User: The target is a bacterial DUF2750 domain-containing protein: MKKQNIQNSSYLQRERNFLSTITSEDTFQVIIGNDGSSTLLLWQDEYYMESYLNSCKTPIRLNKVDTVYFLKWMKENHQEMNYAIHPAFGQESPKLSTKELSEKIIEKMESDGDFYDTLRANNLL

The starting design is a 67-residue minibinder: MKIDFKKVREALKKEGVEQEVINSMLFFLFSIEYDGDDDDEENRRYLRKFFSKKEAEIFRRIYKESQ

A model of the two together, with the target as the first chain:
Amino acid sequence: MKKQNIQNSSYLQRERNFLSTITSEDTFQVIIGNDGSSTLLLWQDEYYMESYLNSCKTPIRLNKVDTVYFLKWMKENHQEMNYAIHPAFGQESPKLSTKELSEKIIEKMESDGDFYDTLRANNLL
Amino acid sequence: MKIDFKKVREALKKEGVEQEVINSMLFFLFSIEYDGDDDDEENRRYLRKFFSKKEAEIFRRIYKESQ
Repeated sequence: MKKQNIQNSSYLQRERNFLSTITSEDTFQVIIGNDGSSTLLLWQDEYYMESYLNSCKTPIRLNKVDTVYFLKWMKENHQEMNYAIHPAFGQESPKLSTKELSEKIIEKMESDGDFYDTLRANNLL
Repeated sequence: MKIDFKKVREALKKEGVEQEVINSMLFFLFSIEYDGDDDDEENRRYLRKFFSKKEAEIFRRIYKESQ
């Protein structure tokens, strides 16, 4: 599927692609944007992140973080932080709480079958 | 993670930093540690893009104390 199709799709489709991508063995990482607010911006791919940044004028610090390491961050720092999954110019992106996002990621990892030992080893279950 | 984020959060609270700013500062701290970024001058200028002069100085002091 071409990246332009995902970028232009509904929020539900972007969220689904995000969760699938960041829990894939090939791309087990998340791109995180911090603009100084209490909402972190999340992308599964540099193409989507760059598309957003080309339209956004505010400074944003970017990191690529291993998904398990990001889960550990969320478990330790859950209060008053929100997450916007795959924000796109001109579209509203619902904000998820740490609880909502971490549960979605863990559920995706469990449903794909091979990550139970990884989750146990990192105290994420 | 090497950093005690709970301890840093409490120190920032004692300095009177607003909760939303604290949350953003803690992720900055996480990102600096994750990247292994030790360019102190560049980090100083970068912090001022997001935080006031007063907030940035509070953050740097507490970060130094946490190492």

What does the site look like?

Reply: It spans strands carrying the target's I32, N34, L40, R61, N63 and V65, the helical aromatics Y69 and W73, and loops around G36, P59 and E80. The binder meets it mainly through helix 2, with help from helices 1 and 3. All structures and binding effects here are computed, not measured. Each step makes one substitution in the parent, the best design so far.

User: What does S24Y do?

Reply: It is predicted to weaken binding. The binder's S24, on helix 2, hydrogen-bonds to target N34 and the backbone of G36, lying close against that glycine. Tyrosine yields no reliable model, but its ring probably needs more room than this close approach allows.

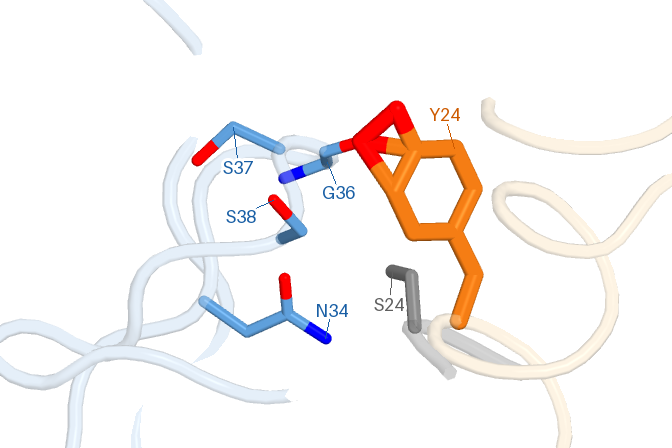
S24Y beside target N34, G36, S37 and S38, with the old side chain gray, the new one orange and target residues blue. In every panel, a dashed line is a polar contact in that particular model; the discussion ignores those that don't recur across predictions.

User: And Y34W?

Reply: This variant comes out behind in the prediction. Y34 on helix 2 rests against target V65 and Y69 and hydrogen-bonds to the backbone of D66. Tryptophan's placement is uncertain; it stays aromatic, but its greater width and missing hydroxyl may spoil that combination.

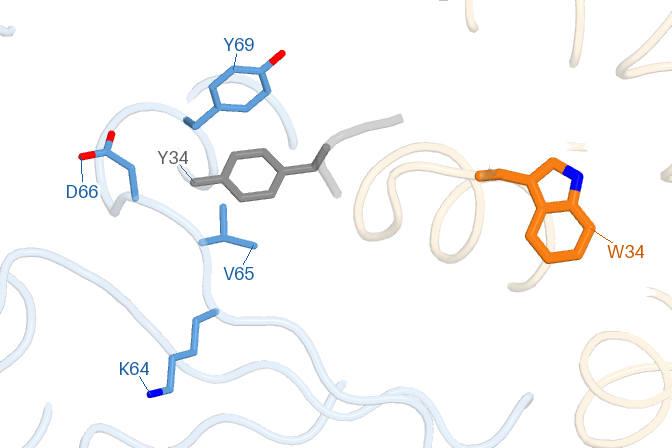
Y34W, overlaid on the parent's pose, with target K64, V65, D66 and Y69.

User: How does K49M fare?

Reply: It is predicted to be tolerated, without a gain, so the parent stays. K49 on helix 3 only grazes target P59. Methionine removes the charge while keeping a long chain, though where it settles is unclear.

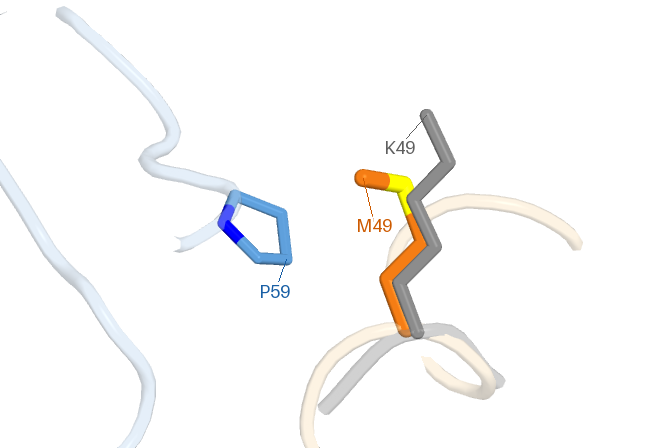
K49M near target P59.

User: What about Q19K?

Reply: Predicted binding is essentially unchanged. Q19 on helix 2 leans on target E80. Lysine could in principle pair with that acid, but there is no dependable structure to support such a salt bridge.

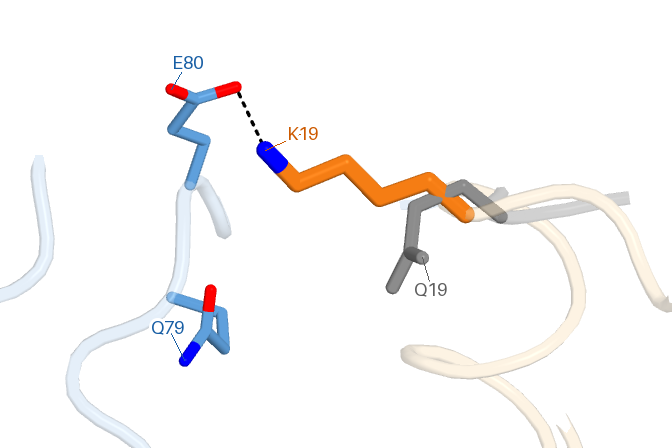
Q19K with target Q79 and E80.

User: And Q19N at the same position?

Reply: It comes out level in the prediction, so glutamine stays. The shorter asparagine only brushes target E80, while binder F5 gains contact with target N77. Together, the two substitutions suggest that position 19 has some latitude.

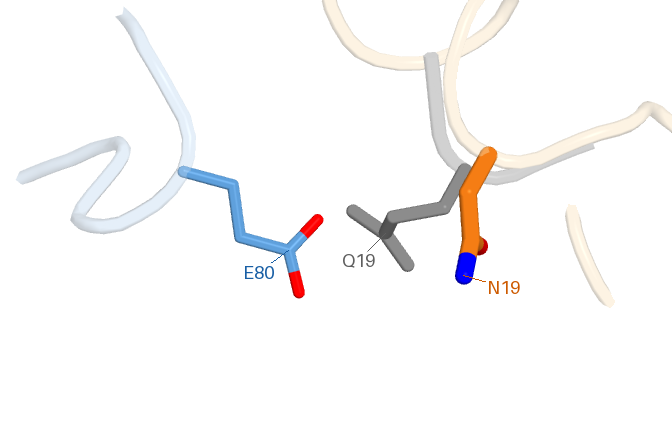
Q19N beside target E80.

User: What happens with I32Y in the binder?

Reply: The substitution is predicted to destabilize the complex. This helix 2 isoleucine hardly reaches target R61, and the tyrosine cannot be placed with confidence, so the contacts do not explain the loss.

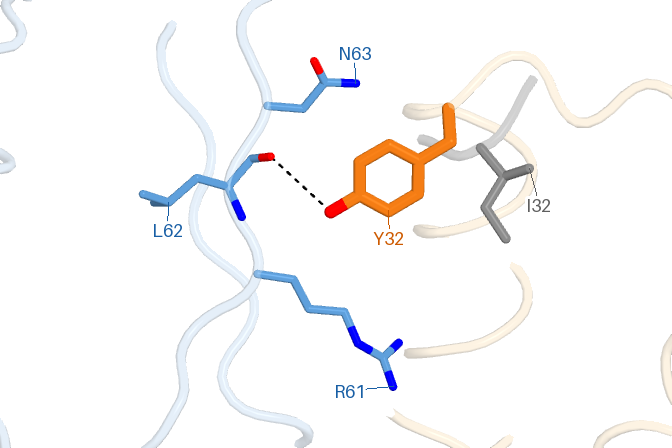
Binder I32Y with target R61, L62 and N63.

User: What about the binder's D35W?

Reply: It is predicted to be damaging. The aspartate on helix 2 forms a salt bridge with target R61 and a hydrogen bond with N63. The variant's geometry is unresolved, but a bulky, largely nonpolar indole plausibly fits this polar spot poorly.

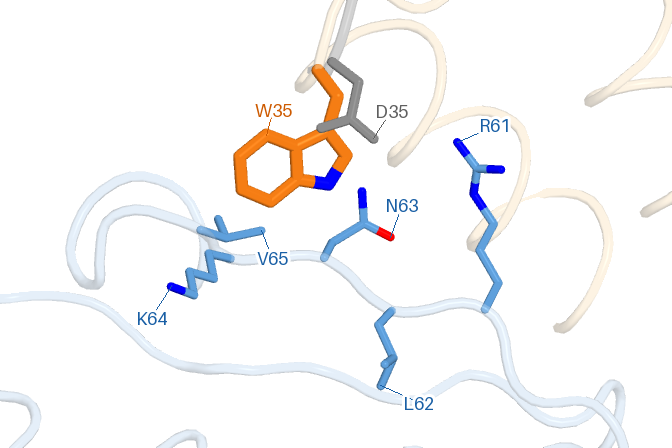
Binder D35W, overlaid on the parent's pose, with target R61 through V65.

User: How does the binder's I32Q compare with the parent?

Reply: It comes out behind in the prediction. Isoleucine has only a marginal contact with target R61 to lose, and glutamine gives no trustworthy pose. Since tyrosine also falls behind, isoleucine's nonpolar, branched shape may support the binder's own packing.

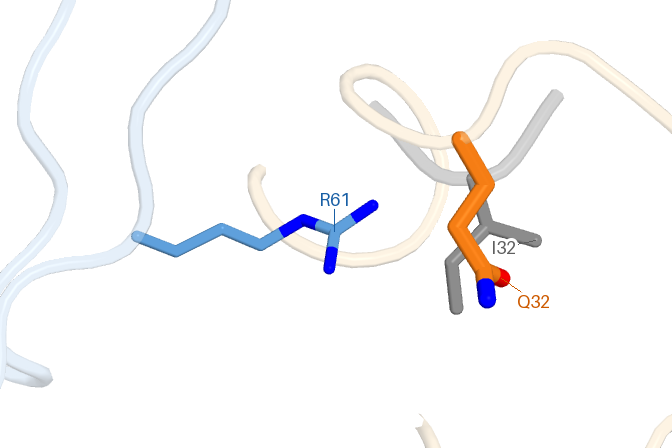
Binder I32Q, overlaid on the parent's pose, near target R61.

User: And D35N in the binder?

Reply: This one is predicted to be tolerated, with no advantage to carry forward. Asparagine loses the salt bridge to target R61 and only skims N63, and binder E20 loses its packing against target S38. Set beside tryptophan, it suggests that small size and polarity matter more here than charge.

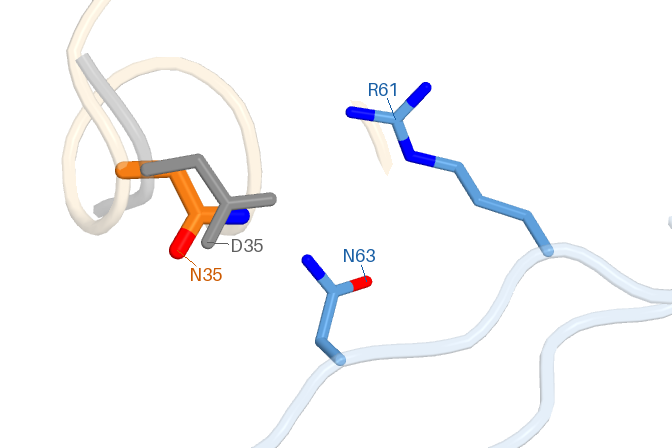
Binder D35N with target R61 and N63.

User: What does F28Y do?

Reply: It leaves predicted binding about where it is. F28 on helix 2 lies against target R61. Tyrosine keeps a ring that could do likewise, although the model is too uncertain to show it. The starting design remains the parent.

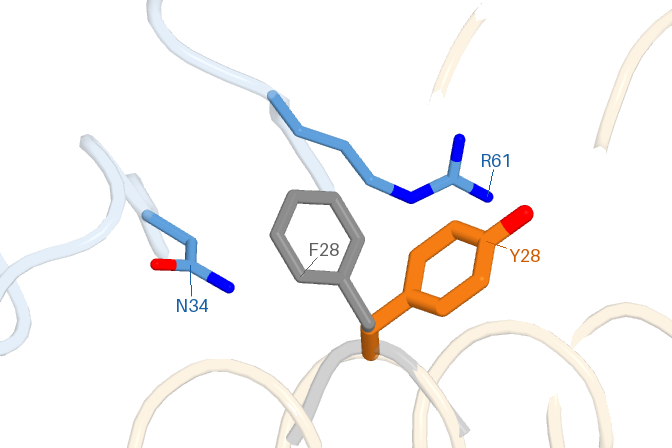
F28Y with target N34 and R61.

User: How about F51Y?

Reply: It is predicted to strengthen binding, and the variant becomes the parent. F51, in a binder loop, has no consistent contact with the target, whereas tyrosine lightly touches target N34 and G36. The hydroxyl may suit this polar edge, though such faint contacts are a partial explanation at most.

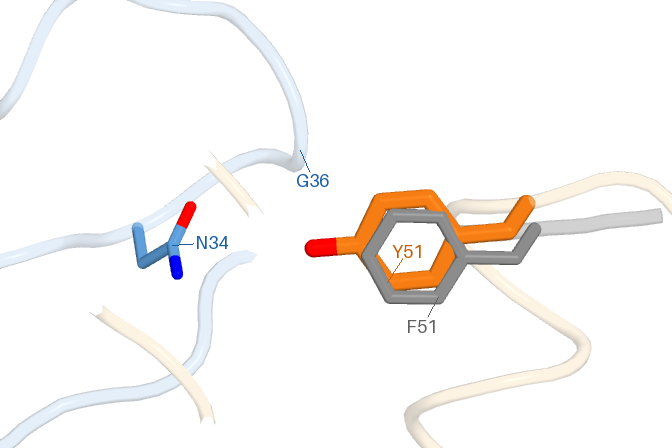
F51Y near target N34 and G36.

User: What does K49M do in this parent?

Reply: It comes out far ahead in the prediction and is kept alongside F51Y. In this background both lysine and methionine sit against target P59. Binder F50 gains contact with target N34, while binder S24 loses its packing on target G36.

An uncharged, flexible chain plausibly suits proline's nonpolar ring. Yet the same substitution is neutral in the starting design, so its predicted benefit depends on Y51, perhaps because position 49 now sits closer to the proline.

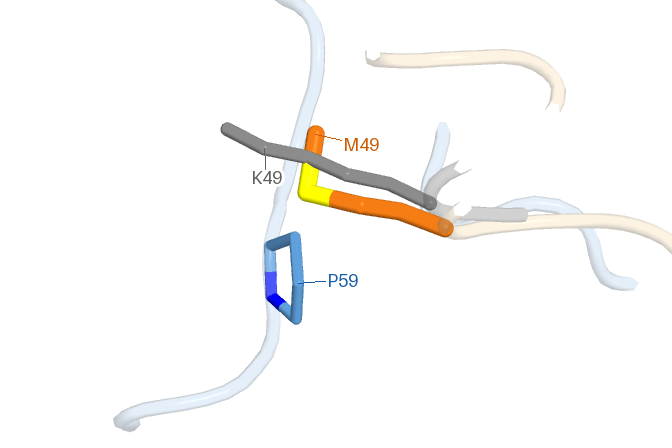
K49M beside target P59.

User: What is the effect of R9M?

Reply: It is predicted to destabilize the complex severely. In the parent, R9 on helix 1 hydrogen-bonds to target Q79. Methionine cannot donate that bond and also removes a charge. Either could matter, but without a reliable structure the cause stays open.

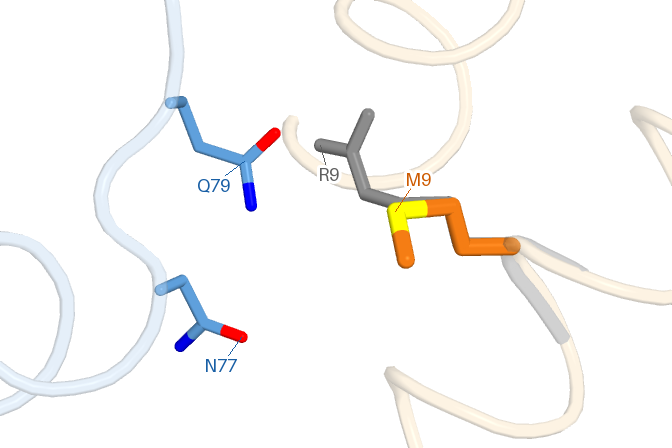
R9M, overlaid on the parent's pose, with target N77 and Q79.

User: And F28E?

Reply: The variant falls far behind in the prediction. Glutamate keeps phenylalanine's contact with target R61 and even adds a salt bridge, but binder S31 loses its hydrogen bond to that arginine. Binder S24 trades its bonds to the backbone of target G36 and S37 for one from its own backbone to N34, while binder M1 and N23 gain packing.

Because tyrosine is tolerated, the likely preference is for an aromatic face against the arginine. A new charge pair need not repay the interactions it displaces.

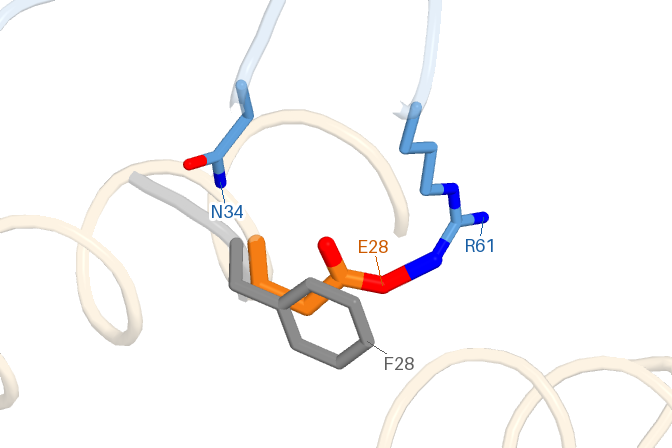
F28E with target N34 and R61.

User: What about D37E?

Reply: The prediction shows no real change, and the parent stays. D37, in a binder loop, forms a salt bridge with target R61, while the longer glutamate finds no lasting partner. Binder L26 picks up contact with target H78, so the bridge may be either dispensable or compensated.

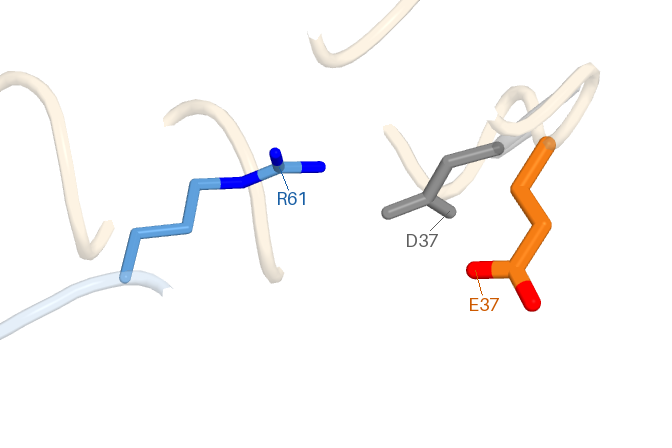
D37E near target R61.

User: How does F30Y fare?

Reply: It is predicted to weaken binding sharply. F30 on helix 2 nestles among target V65, Y69 and W73. No dependable arrangement emerges for tyrosine, but its hydroxyl may crowd this hydrophobic patch or be buried without a hydrogen-bond partner.

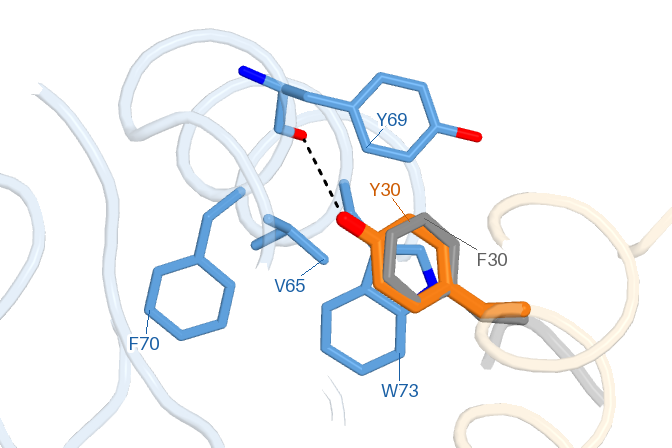
F30Y with target V65, Y69, F70 and W73.

User: What happens with E20H?

Reply: It is predicted to be tolerated, but brings no gain and is not kept. E20 on helix 2 touches and hydrogen-bonds to target S38, which histidine scarcely reaches. That bond seems to contribute little, perhaps because water competes for it.

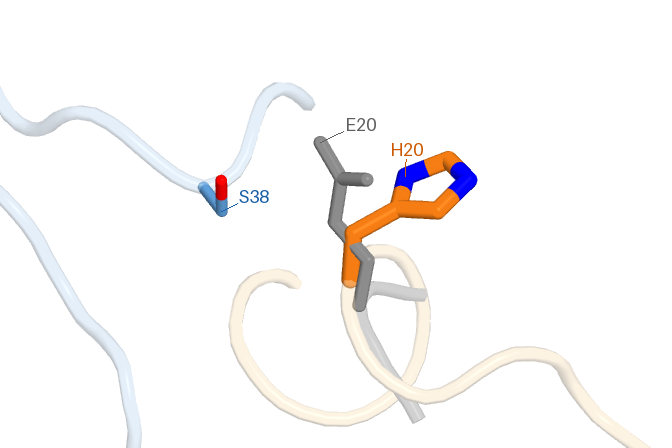
E20H beside target S38.

User: And F50L?

Reply: This step is predicted to stabilize the complex, and the substitution is kept. F50 on helix 3 spreads across target N34, D35, G36, P59 and R61, whereas leucine touches just D35 and P59. Binder N23 gains packing against target S38 and E80. Binder S24 gains a backbone hydrogen bond to target N34 and loses its bonds to the G36 and S37 backbone.

The smaller side chain may let helix 2 settle differently. The same S24 exchange accompanies F28E, however, so that exchange alone cannot explain the gain.

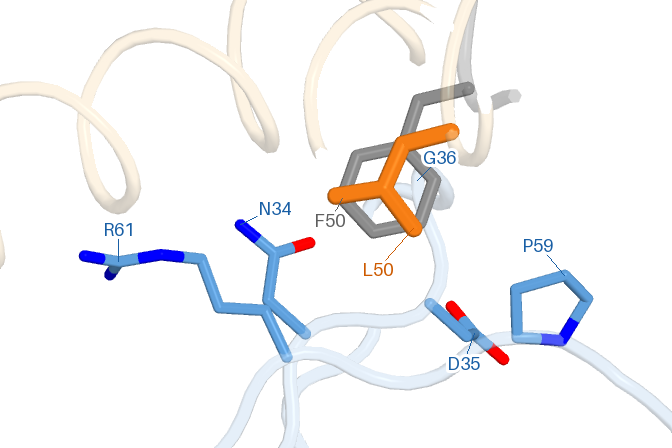
F50L with target N34, D35, G36, P59 and R61.

User: Which design is best overall?

Reply: The one combining K49M, F50L and F51Y, which comes out far ahead of the start in the prediction and has a confidently modelled interface: MKIDFKKVREALKKEGVEQEVINSMLFFLFSIEYDGDDDDEENRRYLRMLYSKKEAEIFRRIYKESQ

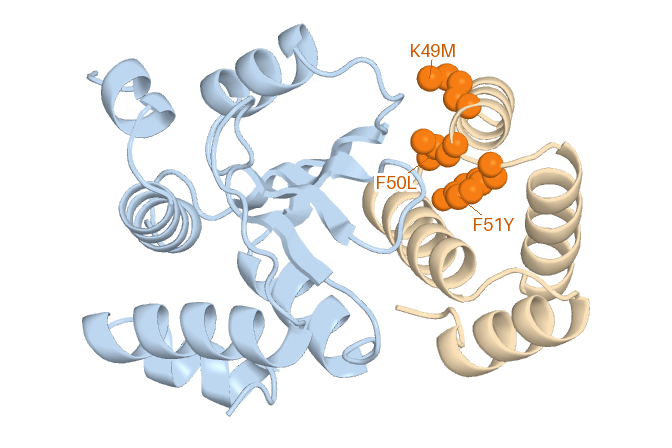
The whole final complex, with the target pale blue, the binder pale orange and the side chains that differ from the start as orange spheres.

User: What does this target want from a binder?

Reply: The predictions favor an aromatic face on helix 2. Binder F27 covers target I32, L40 and W73, although no step tests it. Binder F30 meets target V65 and W73, and binder Y34 combines packing on V65 and Y69 with a hydrogen bond to the D66 backbone. At position 28, beside target R61, either phenylalanine or tyrosine serves.

Around that face, they favor compact polar side chains: binder S24 against target N34 and G36, and aspartate or asparagine at position 35 near target N63. Binder N23 and S31 add modelled hydrogen bonds to the target's E80 backbone and R61 respectively, though neither is varied.

The predicted gains cluster at the end of helix 3, with methionine at 49 and leucine at 50 against target P59, and tyrosine at 51 beside target G36. The methionine helps only once that tyrosine is present. Binder positions 19, 20 and 37 accept the polar alternatives tried.

The predictions argue against bulky rings at binder positions 24 and 35, a hydroxyl on F30, tryptophan at 34 and glutamate at 28. They also favor keeping the binder's R9 and I32, even though neither is prominent in the final interface.